Substitutions in a minibinder against a MoaD/ThiS family protein

The target was a MoaD/ThiS family protein from an Acidobacteriota bacterium.

Target sequence: MIELEYNLMLAELAGKSGETLDIGASLPLPELEARLGFPPDSVGMLLINGAWAPLDSVIKDGDFVQLYPHMEGG

Starting minibinder: EKKYFFKNPKVLEALNIFEKLLKPAKAEIVVAAENEEGEALFLFAYNEKDADKIDMDEVLSKPGFEFYFYLDKGFIYLAIISNDEFNSQ

Computed backbone of the complex, before any changes:
Amino acid sequence: MIELEYNLMLAELAGKSGETLDIGASLPLPELEARLGFPPDSVGMLLINGAWAPLDSVIKDGDFVQLYPHMEGG
Amino acid sequence: EKKYFFKNPKVLEALNIFEKLLKPAKAEIVVAAENEEGEALFLFAYNEKDADKIDMDEVLSKPGFEFYFYLDKGFIYLAIISNDEFNSQ
Repeated sequence: MIELEYNLMLAELAGKSGETLDIGASLPLPELEARLGFPPDSVGMLLINGAWAPLDSVIKDGDFVQLYPHMEGG
Repeated sequence: EKKYFFKNPKVLEALNIFEKLLKPAKAEIVVAAENEEGEALFLFAYNEKDADKIDMDEVLSKPGFEFYFYLDKGFIYLAIISNDEFNSQ
């Protein structure tokens, strides 16, 4: 299980501020976006367990994941 | 009050600089994070009515950073992201 936090317009897109999700052992961010029903490249900033992570990161079972949209210019 | 622990001491130094510069707008730290390479990501939020209280030319003049803005429900979110020059010393 991972914990997801949806921030700014991503909370509106998801219809909620957060949830717990079973992803198995791991799931790359682009595949997580697709599973959540987000358009590709919806996430502009990714935090994993409080650390800034690249957008090509693989999310792992037990992670706390914070999702932010692209800011202006991104 | 949050306490921040960074492996790269320049990240904390930078956070303190921007926090001070954004204080006239009563900006809150939404994100203060570091990646594996010791690069910084900060997100500050302040009310748009207070935007003119910030010396934004001074903020934008800080070398080693890129700046991005997002407006949501009357709040400005300022993302401050370190660039290649930040860790080149």

Nothing was measured in a laboratory: every structure and effect described here was computed.

The first variant, V30F/V31W/Y70L/I81V, gave a large predicted loss. In the starting binder, both strand valines had touched target Y68, with V31 also meeting L47, while Y70 lay against target L8, P69 and M71, and I81 against W52. The variant had no reliable placement on the target. Aromatic rings may have crowded the valine sites, but no substitution could be blamed individually.

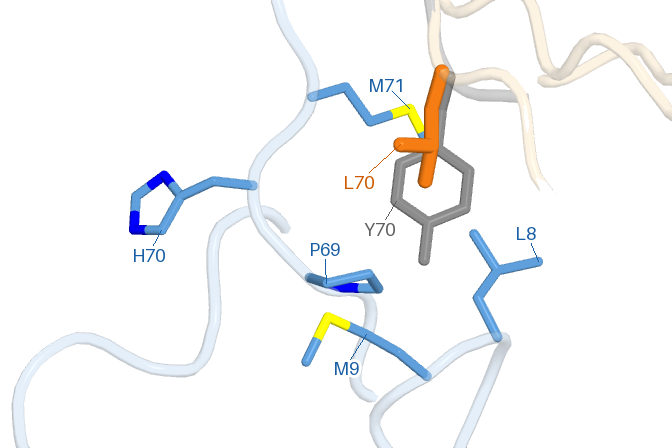
Binder Y70L near target L8, M9, P69 and M71, with the old side chain gray, the new one orange and target residues blue. Only one of the repeated predictions is pictured each time, with dashes for its possible hydrogen bonds; the discussion ignores those that don't recur across predictions.

I81K was predicted to improve binding. At this strand position, lysine kept isoleucine's contact with target W52 and also reached M45. Its long hydrocarbon stem can plausibly cover nonpolar groups while leaving the charged tip in water. Elsewhere, binder Y70 gained contact with target M9 and a hydrogen bond to its backbone. This variant became the parent sequence.

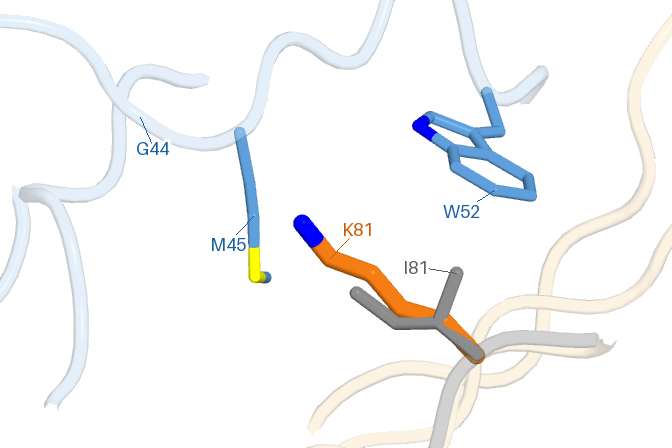
Binder I81K with target G44, M45 and W52.

With V31S/E66T/Y68F/D72N, the modelled interface deteriorated sharply, leaving the binding mode uncertain. Binder V31 had contacted target L47 and Y68, and binder Y68 had run along the target's tail from M71 to G74. E66 had no consistent partner, and D72 sat by target L8 and the similarly charged E12. Any relief from neutralizing D72 may have been outweighed by losing valine's nonpolar surface or tyrosine's hydroxyl.

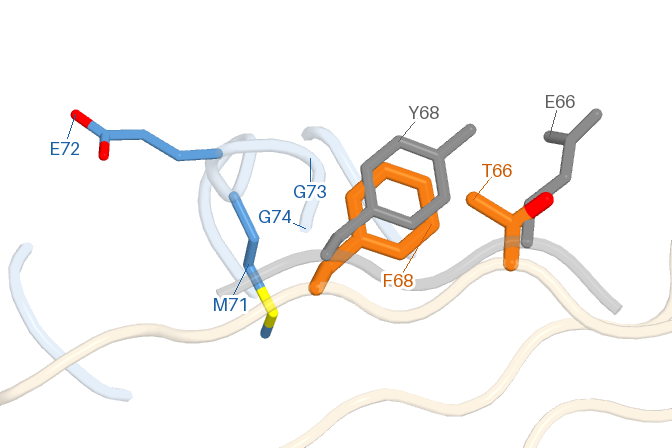
Binder Y68F/E66T with target M71, E72, G73 and G74.

E34M/N35Y/Y68S/Y70I also produced a large predicted loss. In the parent sequence, E34 made a backbone hydrogen bond with target W52, and N35 rested on that residue. The two binder tyrosines covered the target's tail and the patch around L8 and M9. Removing both rings may have stripped away too much contact surface, although no dependable complex emerged to show it.

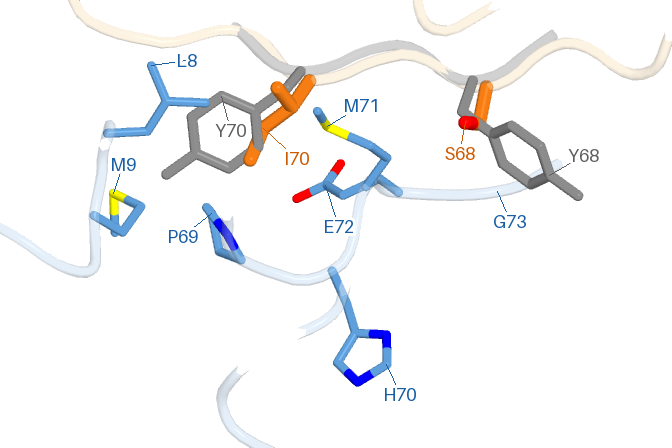
Binder Y70I/Y68S with target L8, M9 and P69 through G73.

A33G/L41Q/L43K/Y68K was predicted to impair binding severely, and its position on the target was unresolved. Binder A33 had started out against target W52, L41 lay on M45 and W52, L43 on Y68 and M71, and binder Y68 along the tail. Polar and charged groups probably suited these largely nonpolar partners poorly, and glycine can loosen a strand.

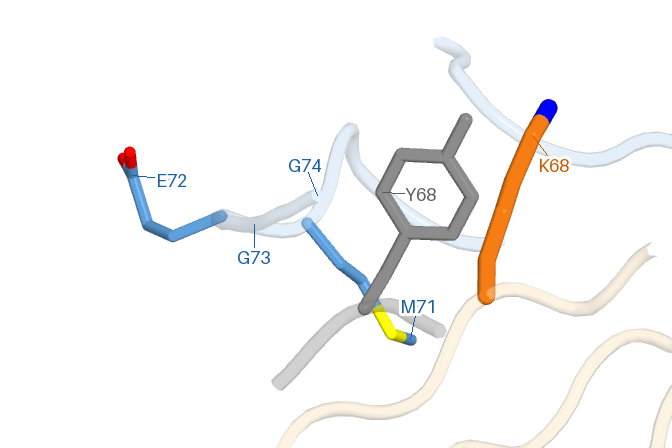
Binder Y68K, overlaid on the earlier design's pose, with target M71 through G74.

A predicted gain came from I17K/S82A. Position 17, in a binder helix, had no consistent target contact before or after. On a strand, alanine 82 just grazed target W52, which serine had not steadily reached. So small a difference hardly explained the gain, and an effect on the binder's own fold was possible. Both substitutions joined I81K in the parent sequence.

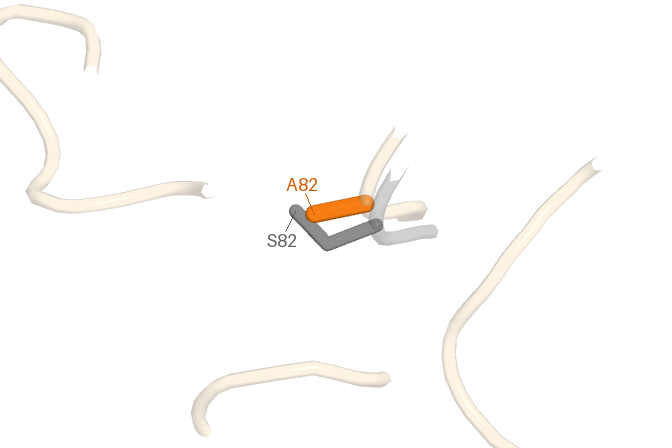
Binder S82A, with no target residue near enough to be drawn.

The modelled interface deteriorated with Y70E. Tyrosine had spanned target L8, M9, P69 and M71 and hydrogen-bonded to the M9 backbone, whereas glutamate retained only M71. This single substitution suggested that the patch needs broad nonpolar coverage, which a shorter, charged side chain could not supply. The parent sequence kept Y70.

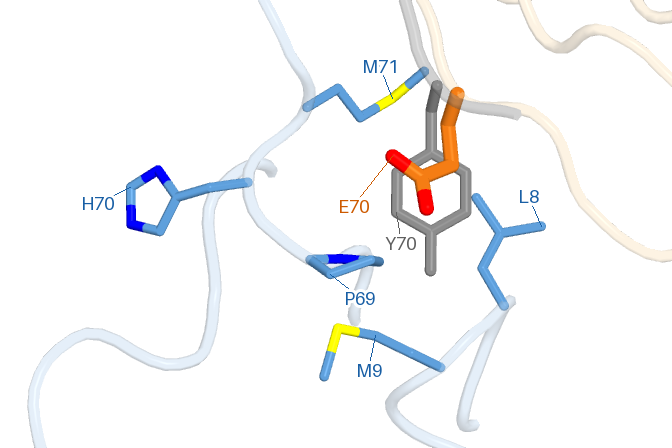
Binder Y70E with target L8, M9, P69, H70 and M71.

N35S/E39L/Y70M/D72F was predicted to improve binding. Binder S35 stayed against target W52, and L39 settled onto that residue, which glutamate had only brushed. M70 preserved tyrosine's contacts with target L8, M9, P69 and M71 without the hydrogen bond. F72 lay against L8, M9 and E12, replacing an aspartate whose charge had been close to E12. Binder Y77 also gained contact with target M71. More nonpolar coverage and less repulsion offered a reasonable explanation, though no substitution's share was isolated. All four entered the parent sequence.

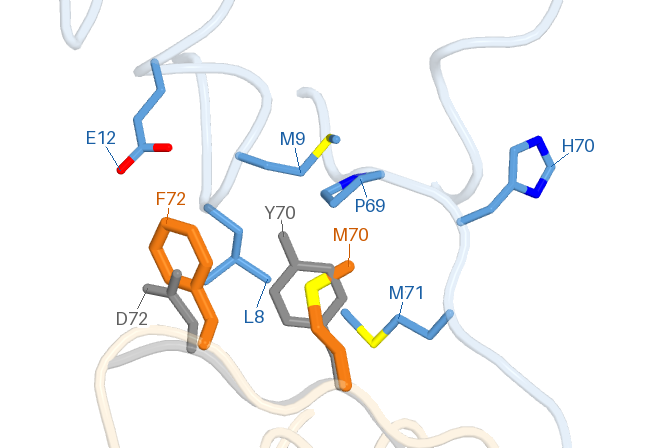
Binder Y70M/D72F with target L8, M9, E12, P69 and M71.

For A40G/L41Q/L60I/Y68F, the predicted loss was large, with no trustworthy arrangement of the two proteins. Binder A40 had only skimmed target W52, and helical L60 had no regular partner. L41 had covered target M45 and W52, and binder Y68 had followed M71 to G73. L41Q and Y68F had each appeared in an earlier losing variant, making them suspects, but neither was tested alone.

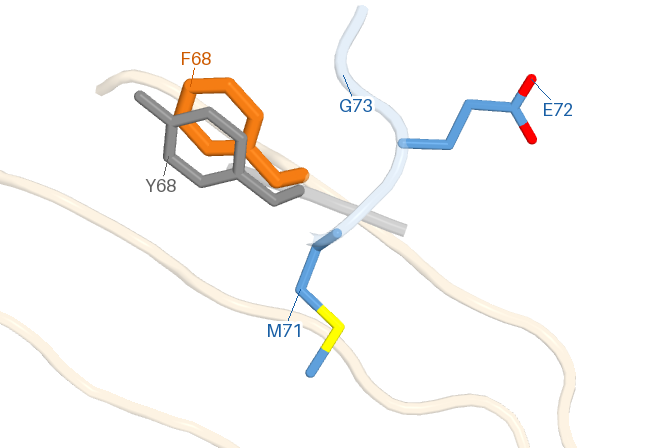
Binder Y68F with target M71, E72 and G73.

F72W left predicted binding essentially unchanged. Tryptophan met the same target residues as phenylalanine: L8, M9 and E12. The site apparently had room for the larger ring but offered it nothing extra, so the parent sequence retained F72.

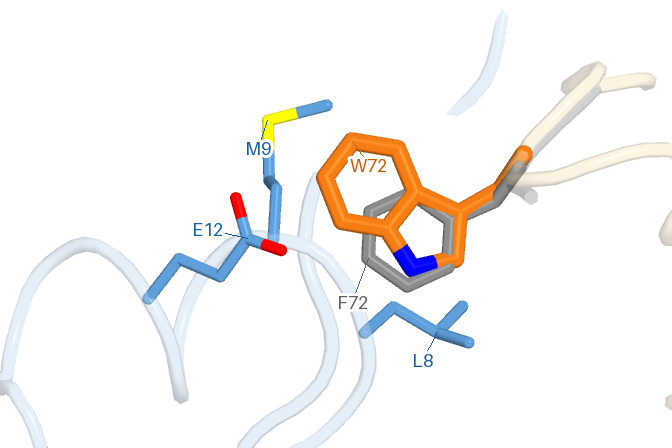
Binder F72W with target L8, M9 and E12.

The modelled interface deteriorated greatly with L39I/L41M. Binder I39 still touched target W52, and M41 still touched M45 and W52, but binder S35 lost its contact with W52. That modest difference did not fully account for the result. Isoleucine branches closer to the backbone than leucine, and methionine is longer and more flexible, so shape may have mattered even with the nonpolar character preserved.

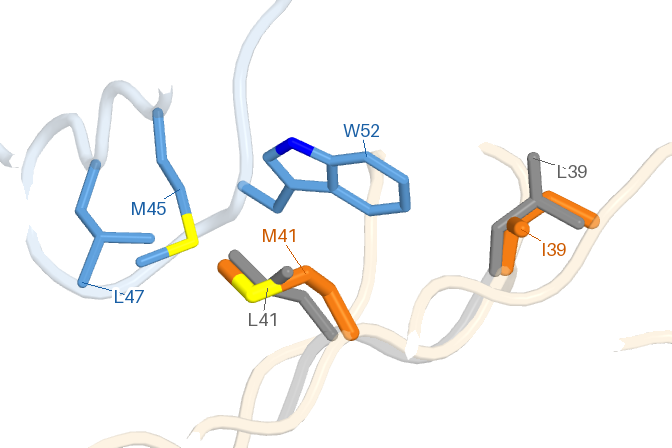
Binder L41M/L39I with target M45, L47 and W52.

E34F alone was predicted to impair binding severely, and the variant could not be placed with confidence. Glutamate's link to target W52 had been a hydrogen bond between backbones, which phenylalanine could in principle also make. The contacts therefore left the loss unexplained, although a bulky ring might have disturbed the strand presenting that backbone.

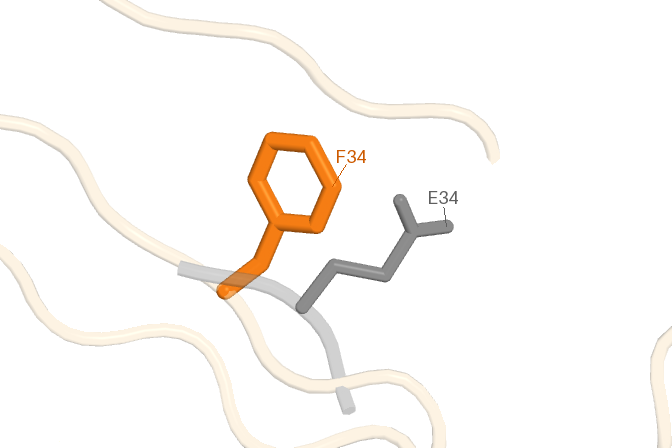
Binder E34F, with no target residue within drawing range.

Y68L/A79Y brought a large predicted loss and no well-defined complex. Binder Y68 had lain along target M71, E72 and G73, while the small strand residue A79 touched M45. Leucine may have covered the tail less well, tyrosine may have been too large beside M45, or both.

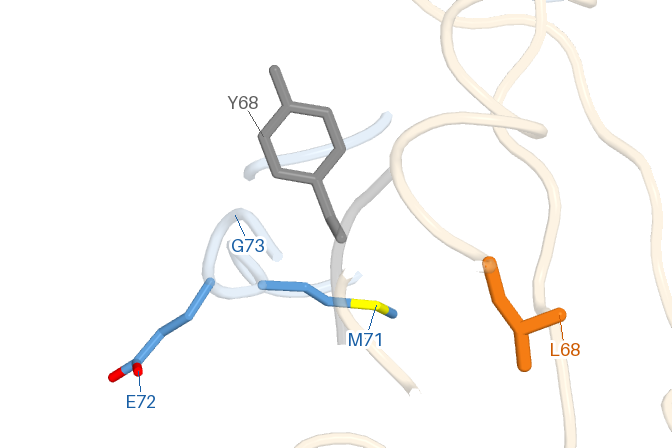
Binder Y68L, superimposed on the earlier design's pose, with target M71, E72 and G73.

L41I/Y68N was predicted to impair binding. Binder I41 kept target M45 and W52, but N68 held only M71, giving up E72 and G73. Other contacts shifted: binder V30 gained target Y68, V31 gained M45 and A79 gained M71, while Y77 lost M71 and K81 lost M45. Reduced coverage of the tail was a plausible cause, though L41I could also have contributed.

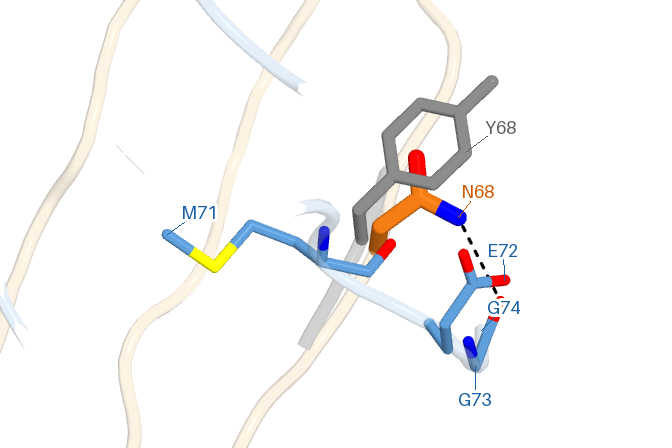
Binder Y68N with target M71 through G74.

With L39I/L41M/L43M/Y77F, the modelled interface deteriorated markedly. The first three positions kept their target partners among M45, W52, Y68 and M71, whereas binder F77 retained L8 but lost M71. Binder K81 left target M45, while V30 picked up Y68 and A79 picked up M71. Because L39I/L41M had already caused a large predicted loss, this variant said little about the other two substitutions.

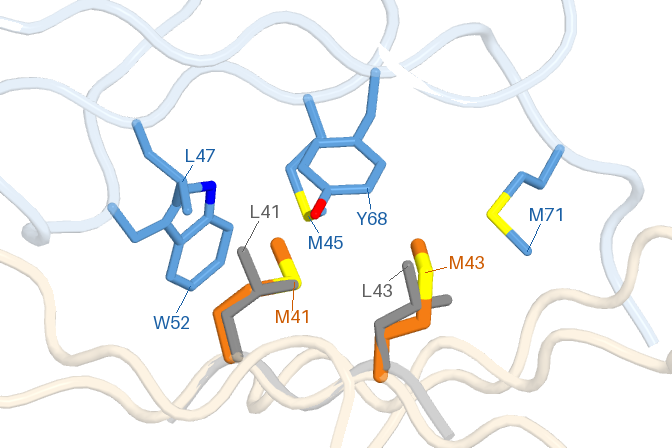
Binder L43M/L41M with target M45, L47, W52, Y68 and M71.

Y68L/A82V led to a large predicted loss, with no convincing fit to the target. It removed the binder tyrosine beside target M71 to G73 and enlarged an alanine that had scarcely reached W52. This repeated setback with Y68L strengthened the case for tyrosine, although the accompanying substitution again prevented a firm conclusion.

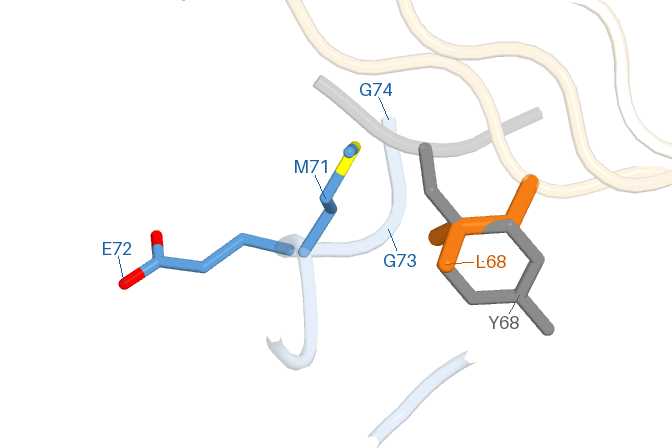
Binder Y68L, placed on the earlier design's pose, with target M71 through G74.

L41R/L43P/K73D/K81R was predicted to impair binding heavily and yielded no credible binding mode. Binder L41 and K81 had shared target M45 and W52, L43 had met Y68 and M71, and loop residue K73 had formed a salt bridge with E12. Several hazards coincided: arginine brought charge to a leucine site, proline could disrupt the strand, and aspartate would be expected to repel target E12.

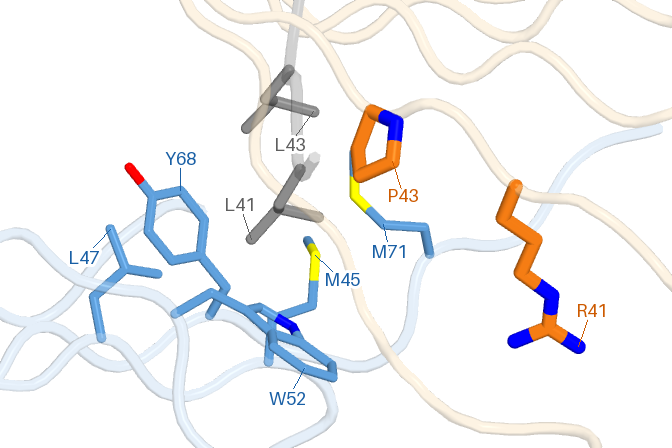
Binder L43P/L41R with target M45, L47, W52, Y68 and M71.

The predicted loss for A33G/Y77W was also large. Binder A33 had lightly touched target L47, G50 and W52, and glycine kept only a faint contact with G50. Binder W77 stayed on target L8 but lost tyrosine's contact with M71. Thinner packing at either site, or a more flexible strand, could have been responsible.

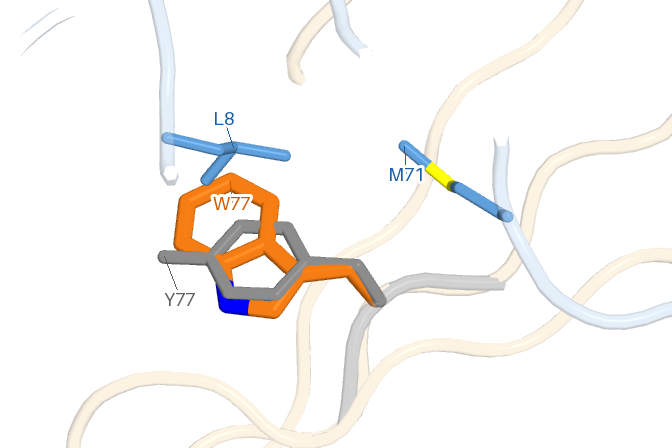
Binder Y77W with target L8 and M71.

The best design overall therefore carried I17K/N35S/E39L/Y70M/D72F/I81K/S82A. It showed a large predicted gain over the start, and its interface was modelled with confidence.

Final minibinder: EKKYFFKNPKVLEALNKFEKLLKPAKAEIVVAAESEEGLALFLFAYNEKDADKIDMDEVLSKPGFEFYFMLFKGFIYLAIKANDEFNSQ

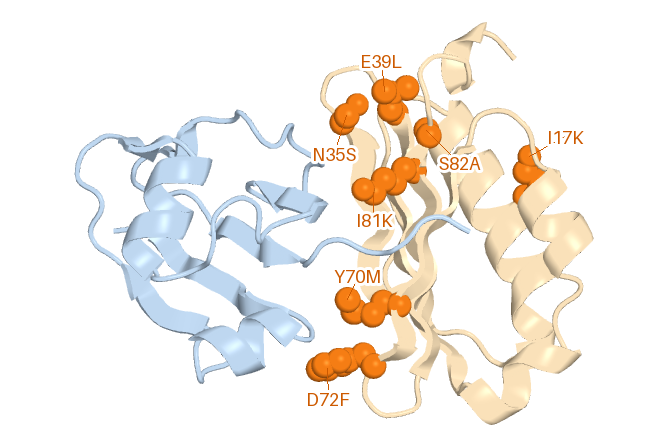
The whole final complex, with the target pale blue, the binder pale orange and side chains that differ from the start as orange spheres.

The predictions favored a binder whose strands covered the target's nonpolar patches closely. Around target M45 and W52, they favored leucines at binder positions 39 and 41, small residues at 35 and 79, and the long stem of K81, with E34 retained for the backbone link to W52. Binder V31 covered target L47 and Y68, and L43 met target Y68 and M71.

Around target L8 and M9, the preferred combination was methionine at binder position 70, phenylalanine or tryptophan at 72 and tyrosine at 77, with positive K73 facing target E12. Along the target's tail, the models favored keeping binder Y68, flanked by F67 and F69, whose backbones hydrogen-bonded to target G74 and E72, respectively.

The clearest substitutions to avoid were Y70E and E34F, each a predicted loss on its own. Combined variants also argued against replacing binder L41 or Y68, introducing glycine or proline into the contacting strands, and placing negative charge near target E12. Even swaps among similar nonpolar residues could be costly, so the predictions favored matching side-chain shape as well as chemistry.